# Tuning a helical minibinder against a transcobalamin-like domain

The target is a transcobalamin-like C-terminal domain-containing protein from Bacteroidales. The site spans a short helix, neighbouring strands and the loops around them, offering a mix of hydrophobic side chains, polar groups and exposed backbone.

Target sequence: MKLKIISLLTTSLLVLTLQAQEKVTVTINYGEEKLSQAFQVNWQEGMTAMLAVQSCANVTTHPVKDYIFVSTINGISTVAGKKAWYYTVNNESTHKLAFRYPVNPGDTVEWIYKKDVCSAIKQKQPCEK

Starting binder, 73 residues: SEAAEAAAEEIIEKAKEKGIDAERFLKEYKGYFYNLYQLARLNPEKFEETKKQFLEAIDEIYEEYKKEGLLEQ

Structure prediction before any mutation:
């Protein structure tokens, strides 16, 4: 009797370990600079769209009062008035700042290097399309 | 984490040395502090780089507060 109970406990432990790794997909789209990359990153409580890309890429940032400006991802730098970094979550654009946007397990975060349609280097905008 | 707490203390002390009000600084830059705190756990190498970038930005932050008349006596 006791051996059967112990065997059930060990099986339950195995199942619990399989639940430990919730994931977020991070895609980095370099535009014309190089081929896009995709990463599976471990989700953690409090993860934002910014923390997601910071967990799998070399990201250079600069503080601008109430937001964090992303200047460079993996050596590809923002060029004022020409090219800048933008992000989406689940293919939706947002006006929310990346460091404030919470992501959930199963989300896809895409960081995109594309034409700067706003003046200067703002990581947020209201930007017109 | 101990590293994130030490870095935050260092950054705040540097700001205070320039006459920046610590309470206002923490409030206005809390997003960057929060991001730095999370990086200590998620990517220690990027944490060190981000800490350095924040420290290097303090002179610029000082000039902005000075222009706004927000430096402590």
């Amino acid at each position: 009797m006791k051996l059967k109970i112990i065997s059930l406990l060990t099986t339950s432990l195995l199942v619990l370990t399989l639940q430990a790794q919730e994931k977020v997909t991070v895609t980095i789209n370099y535009g014309e600079e190089k081929l896009s990359q995709a990463f599976q990153v471990n989700w953690q409580e409090g993860m934002t769209a910014m923390l997601a890309v910071q967990s799998c890429a070399n990201v250079t940032t600069h503080p601008v009062k109430d937001y964090i400006f992303v200047s460079t991802i993996n050596g590809i730098s923002t060029v004022a008035g020409k090219k800048a970094w933008y992000y989406t979550v689940n293919n939706e654009s947002t006006h929310k700042l990346a460091f404030r946007y919470p992501v959930n397990p199963g989300d896809t975060v895409e960081w995109i290097y594309k034409k700067d349609v706003c003046s200067a280097i703002k990581q947020k905008q209201p930007c017109e399309k | 984490s101990e590293a994130a707490e030490a870095a935050a203390e260092e950054i705040i002390e540097k700001a205070k040395e320039k006459g920046i009000d610590a309470e206002r600084f923490l409030k206005e830059y809390k997003g960057y502090f929060y991001n730095l705190y999370q990086l200590a756990r998620l990517n220690p190498e990027k944490f060190e780089e981000t800490k350095k970038q924040f420290l290097e930005a303090i002179d610029e932050i000082y000039e902005e507060y000075k222009k706004e008349g927000l430096l402590e006596q």

All structures and outcomes here are computed predictions, and none has been checked by experiment.

In the starting model, binder helix 3 lies against L51 and Q54 on the target's helix and reaches strand residues T61, P63 and I68. Binder helix 4 runs along the target from N58 to K65. Each round alters the best binder so far, called the parent, and is judged against it.

## Round 1: E28M + L39S + K46D + Y65K

E28M + L39S + K46D + Y65K gives a far poorer predicted binder. In the parent, E28 forms a salt bridge with target K65, L39 rests on target L51 and Q54, and K46 hydrogen-bonds to target N58, while Y65 hardly reaches the target. The variant cannot be placed reliably, and the damage cannot be assigned to any single change.

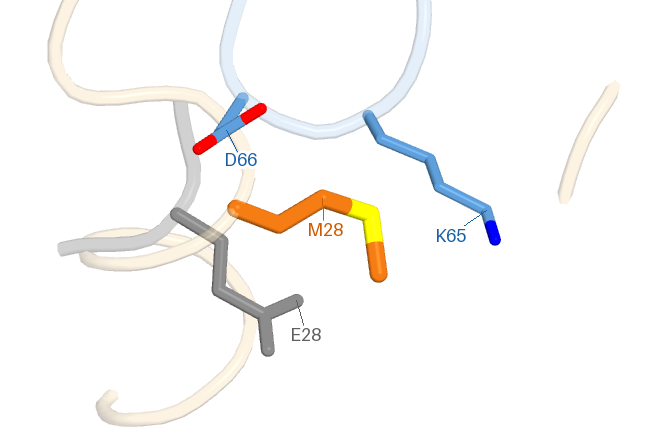
E28M beside target K65 and D66, with the old side chain in gray, the new one in orange and target residues in blue. Each close-up shows one of several predicted models, with close polar atoms joined by dashes; the text goes by what most predictions agree on, which may be fewer bonds.

## Round 2: Y32I

With Y32I, the design is a poorer predicted binder. The tyrosine hydrogen-bonds to target T61 and lies against T61, H62, P63 and I68. Isoleucine has neither the ring nor the hydroxyl, and no dependable binding arrangement emerges, suggesting that this particular parent relies on those contacts.

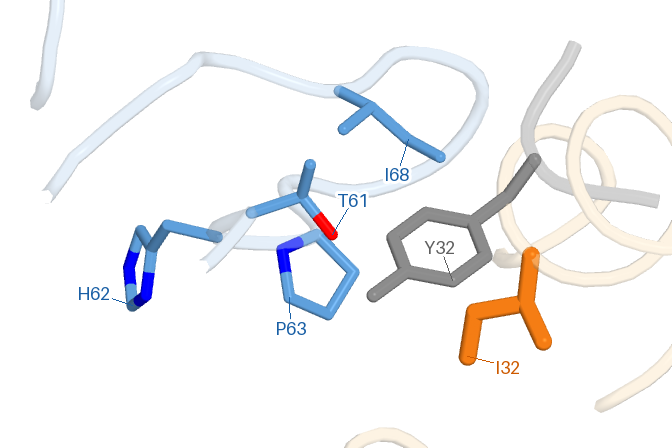
Y32I with target T61, H62, P63 and I68.

## Round 3: E60S

E60S leaves predicted binding about the same, so the starting design remains the parent. The glutamate hydrogen-bonds to target H62, whereas the shorter serine makes no lasting contact. That bond appears to contribute little, as is common for polar contacts that compete with water.

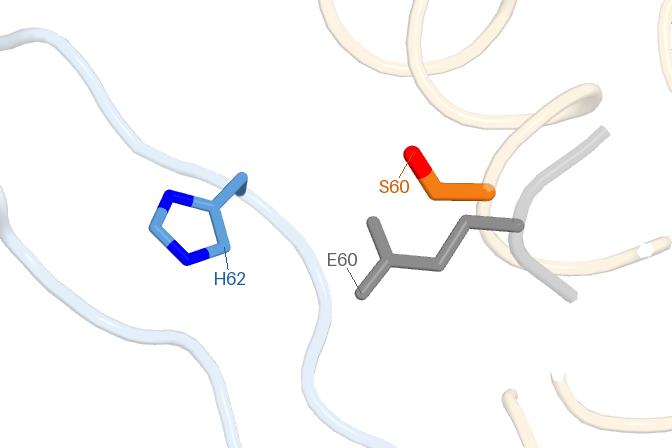
E60S next to target H62.

## Round 4: K30P + R41K + N43V + T50N

K30P + R41K + N43V + T50N makes a better predicted binder and becomes the parent. P30 rests against target D66, where the lysine had no stable partner. V43 trades a hydrogen bond to the target's Q54 backbone for packing against S55. K41 gives up the arginine's bond to target Q44, and position 50 stays at the fringe of contact.

Elsewhere, binder Y34 meets target F99, and binder L42 gains a backbone hydrogen bond to target Q44 and contact with G46. Some packing on target L51, T61 and P63 is lost. The new contacts with the target's loops may outweigh those losses, but no change can be credited individually.

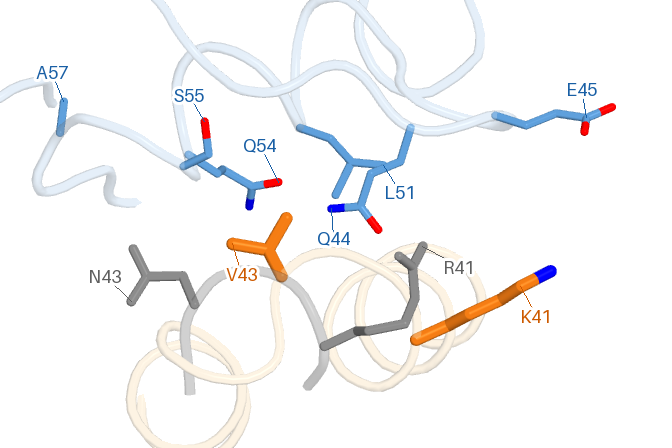
N43V and R41K with target Q44, E45, L51, Q54, S55 and A57.

## Round 5: E68W

E68W yields a poorer predicted binder and is dropped. The glutamate forms a salt bridge with target K65, while the tryptophan finds no consistent partner. The likely cost is a favourable charge pair lost with no packing in return.

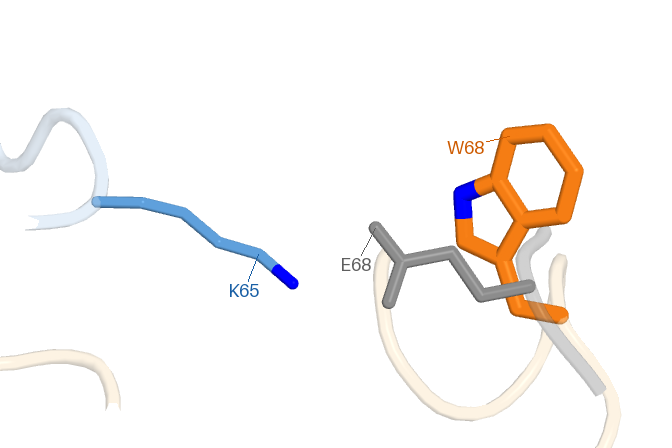
E68W near target K65.

## Round 6: Y32W + N35R + E49P + A57G

The Y32W + N35R + E49P + A57G variant is a much poorer predicted binder. In the parent, Y32 and N35 hydrogen-bond to target T61 and Q54 respectively, and both touch target I68. Binder A57 sits on target P63, and binder E49 only grazes target V59.

The variant has no trustworthy placement. Larger side chains at 32 and 35 could crowd the interface, and proline and glycine could destabilize helix 4, but this round cannot separate those explanations.

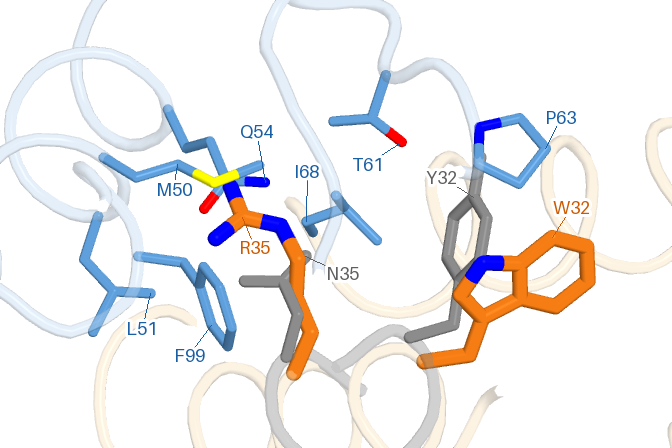
Y32W and N35R, with the variant laid onto the parent's pose, among target M50, L51, Q54, T61, P63, I68 and F99.

## Round 7: K46L

K46L produces a far poorer predicted binder. The lysine lies along target Q54 and hydrogen-bonds to target N58 and the backbone of A57. Leucine holds no steady contact, and the binder adopts a different pose. Lysine's long stem and amino tip plausibly anchor the binder at the end of the target's helix, a job leucine's nonpolar side chain cannot do.

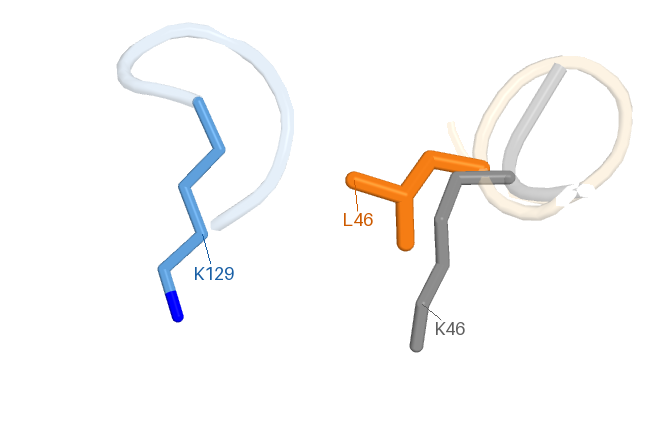
K46L, with the old binder laid onto the new pose and target K129 drawn.

## Round 8: Y32V

Y32V is neither a better nor a poorer predicted binder, and the parent keeps its tyrosine. Valine still touches target P63 but loses the hydrogen bonding to T61 and the packing on I68. Meanwhile, binder N35, V43 and N50 gain contacts with target M50, L51 and Q54, respectively.

The similar isoleucine did harm in round 2, but in a different parent. The interface established in round 4 may be better able to compensate for losing the ring.

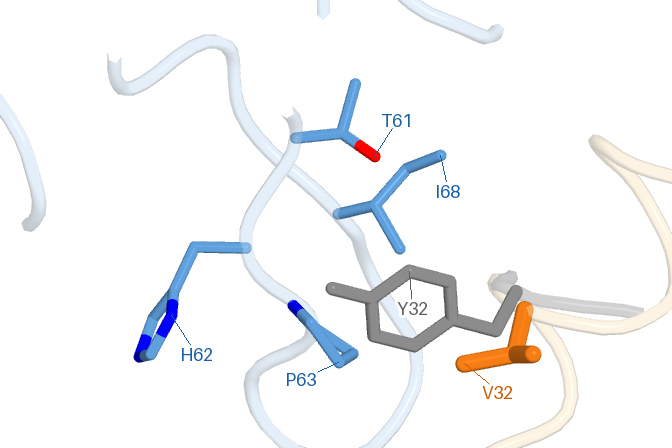
Y32V with target T61, H62, P63 and I68.

## Round 9: Q53E

A poorer predicted binder results from Q53E. Glutamine hydrogen-bonds to the backbone of target V59 and leans on T60, whereas glutamate hydrogen-bonds to T60 instead. A carboxylate cannot donate a hydrogen bond as the amide can, which may matter beside this strand. Other contacts rearrange too, with binder E28 and L42 losing their backbone bonds to target D66 and Q44.

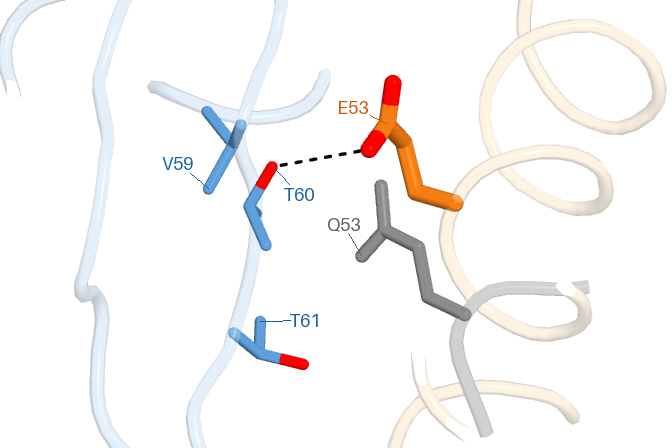
Q53E alongside target V59, T60 and T61.

## Round 10: Q53Y

Q53Y also gives a poorer predicted binder. The ring lies against target N58 and T60, but the bond to the V59 backbone disappears again, and binder Y32 comes off target I68. Taken with round 9, this suggests that glutamine's amide suits the strand better than added charge or bulk.

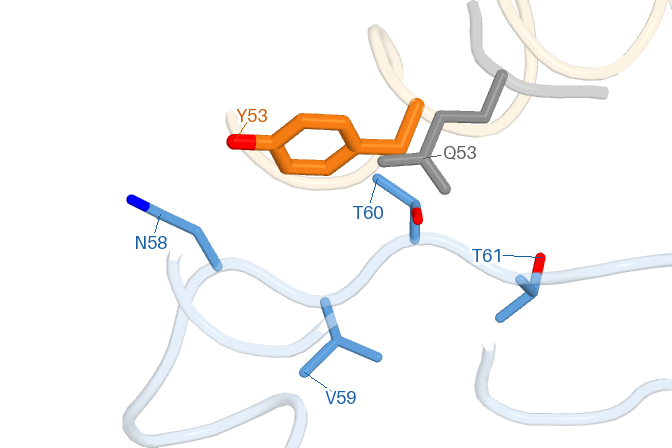
Q53Y alongside target N58, V59, T60 and T61.

## Round 11: L39N

After L39N, predicted binding is essentially unchanged, and the change is not kept. Leucine's packing against target L51 and Q54 gives way to a hydrogen bond with Q54, while contacts elsewhere are both gained and lost. A neutral polar residue of similar size seems to be a fair exchange here.

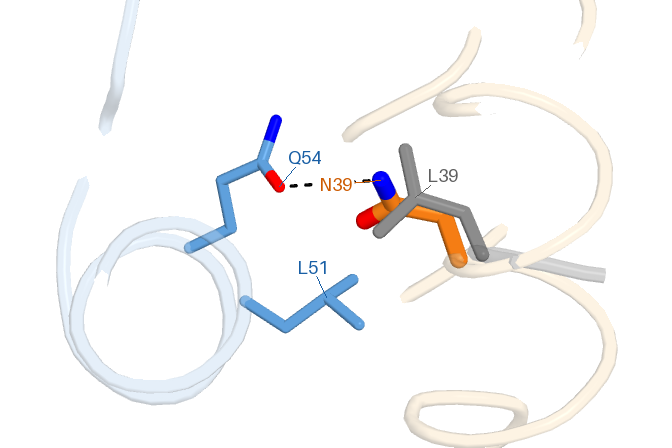
L39N facing target L51 and Q54.

## Round 12: I61V

I61V is a better predicted binder and takes over as the parent. Both isoleucine and valine sit against target P63, and the only added contact is binder E60 packing against target H62. Trimming the side chain might let helix 4 settle more comfortably, but the contacts do not clearly explain the gain.

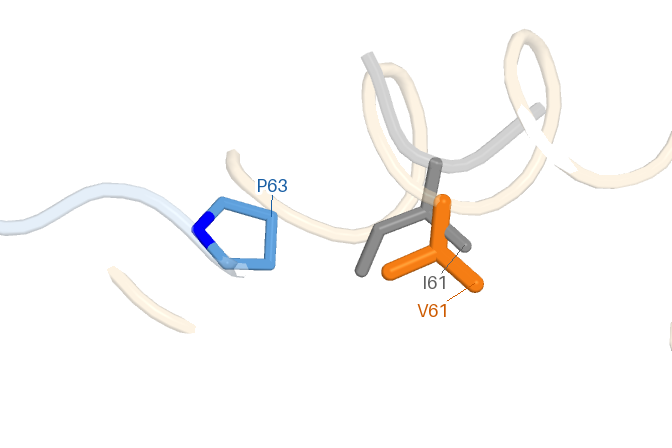
I61V beside target P63.

## Round 13: N35Y

N35Y gives a better predicted binder and is carried forward. In the parent, the asparagine only hydrogen-bonds to target Q54. Tyrosine keeps a bond to Q54 while nestling against target M50, T61, I68 and F99. It probably helps by covering a largely hydrophobic patch without giving up the polar partner.

Nearby, binder Q38 gains a hydrogen bond to the target's F99 backbone, and binder L42 and V43 both reach target L51. Some contacts are lost, including binder Q53's bond to the target's V59 backbone, so that particular bond appears dispensable.

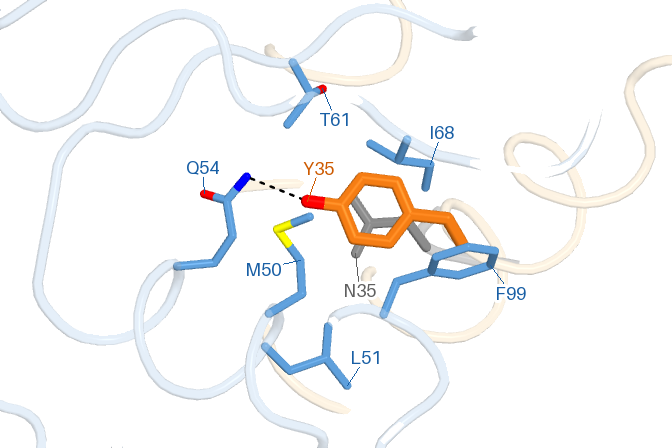
N35Y among target M50, L51, Q54, T61, I68 and F99.

## Round 14: Y29N

With Y29N, the design becomes a much poorer predicted binder. The tyrosine, in the loop before helix 3, lies across target P63 and K65. Asparagine replaces this packing with a hydrogen bond to the K65 backbone, and binder Y32 loses its packing on target T61. The new bond apparently cannot make up for the ring's broad contact.

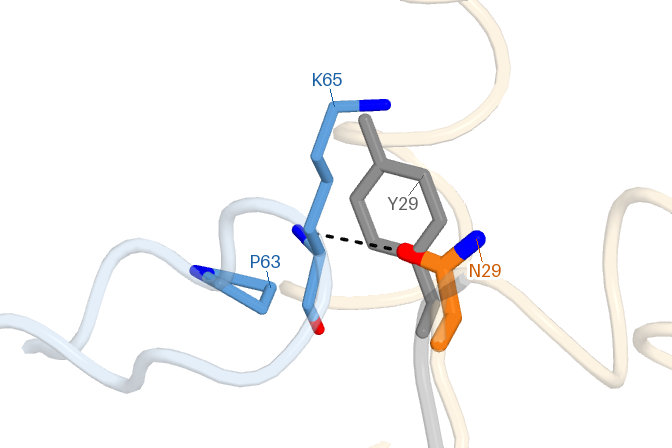
Y29N with target P63 and K65.

## Round 15: P30H

P30H comes out level with the parent as a predicted binder, so proline stays. Either residue rests on target D66. Binder E28 adds packing against target K65 and a backbone hydrogen bond with D66, without a clear benefit. Proline's rigidity therefore does not seem essential here.

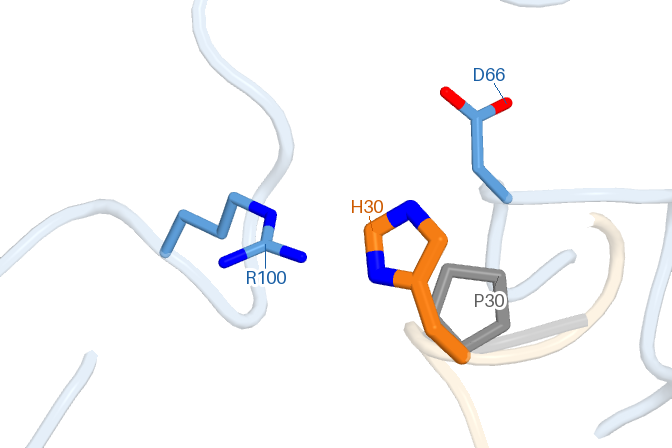
P30H near target D66 and R100.

## Round 16: L39D

L39D makes a far poorer predicted binder. The leucine's contacts with target L51 and Q54 vanish, aspartate finds no stable replacement, and the binder sits in a different pose. Since the similarly sized asparagine was tolerated in round 11, the cost of burying a negative charge is a likelier cause than lost packing alone, although the parent has changed since then.

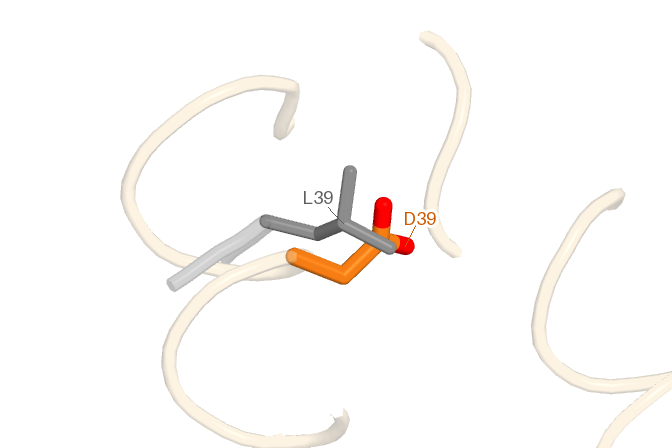
L39D, with the old binder laid onto the new pose and no target residue close enough to draw.

## Round 17: L42K

The L42K variant is a much poorer predicted binder. Leucine fits against target Q44, G46 and L51, and its backbone hydrogen-bonds to Q44. Lysine maintains none of this, the pose shifts, and binder L39 loses contact with target Q54. A flexible, charged side chain seems ill suited to this snug spot.

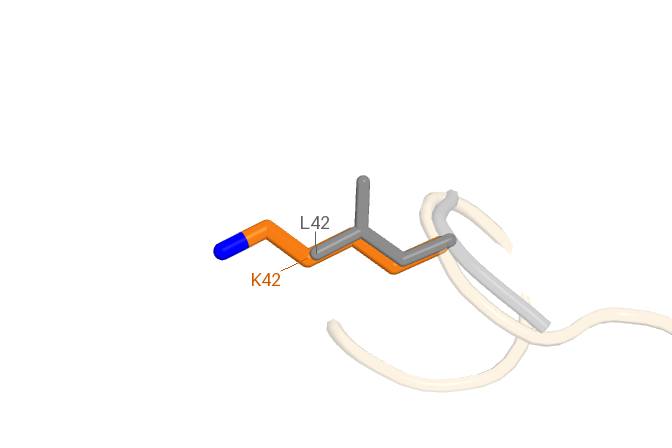
L42K, with the old binder laid onto the new pose and no target residue near enough to show.

## Round 18: Y29E

Y29E leads to a far poorer predicted binder. Where tyrosine covers target P63 and K65, glutamate only brushes K65 despite its complementary charge. Binder E28 also loses its salt bridge to that lysine, and binder Y32 and Q38 lose packing on target T61 and bonding to target F99, respectively. As in round 14, the ring's packing appears to support the surrounding interface.

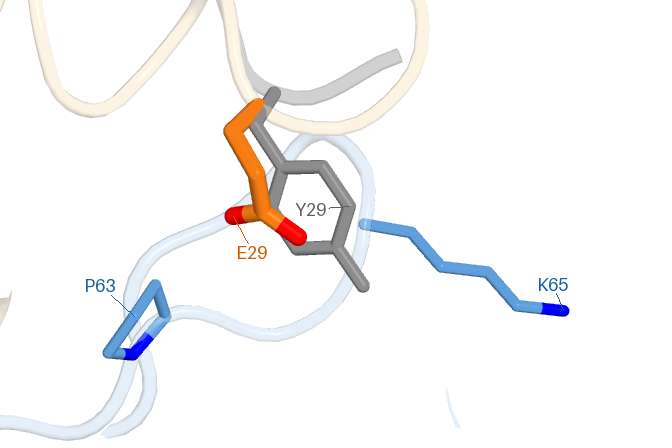
Y29E with target P63 and K65.

## The final design and what this target wants

The best design is the parent from round 13, carrying K30P + N35Y + R41K + N43V + T50N + I61V. It is a far better predicted binder than the start, and its interface is modelled with confidence.

Final sequence: SEAAEAAAEEIIEKAKEKGIDAERFLKEYPGYFYYLYQLAKLVPEKFEENKKQFLEAIDEVYEEYKKEGLLEQ

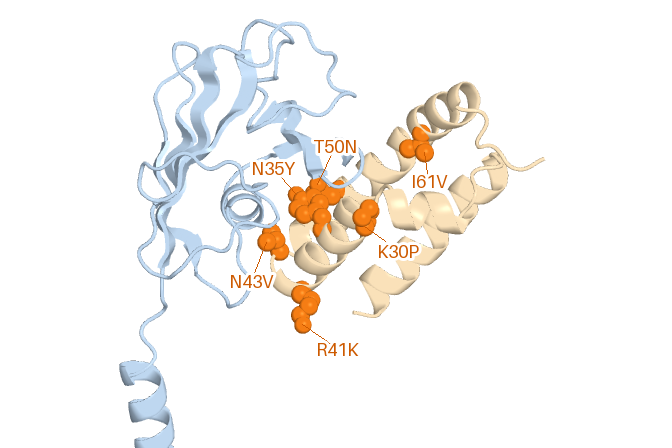
The whole final complex, with the target in pale blue, the binder in pale orange and side chains that differ from the start as orange spheres.

The predictions favor tyrosine at binder position 29, across target P63 and K65, and at position 35, where it covers the target's M50, I68 and F99 patch while hydrogen-bonding to Q54. Around target L51 they favor uncharged side chains: leucine at binder position 42, and leucine at 39, where asparagine was also tolerated. Binder V43 joins this cluster, though its own contribution was never isolated.

Among the binder's polar residues, the predictions favor lysine at 46, reaching the backbone at the end of the target's helix, and glutamine at 53, beside target T60 and T61. Acidic partners for target K65 also look useful: replacing binder E68 hurt in an earlier parent, and binder E28 and E64 make the salt bridges in the final model. Valine is preferred to isoleucine at binder position 61, positions 30 and 60 show some latitude, and tolerance at 32 seems to depend on the rest of the interface.

The changes to avoid in the binder, by these predictions, are putting a charge at 39 or 42, swapping the ring at 29 for a smaller polar group, making 46 hydrophobic, and replacing the amide at 53 with an acid or a bulky ring.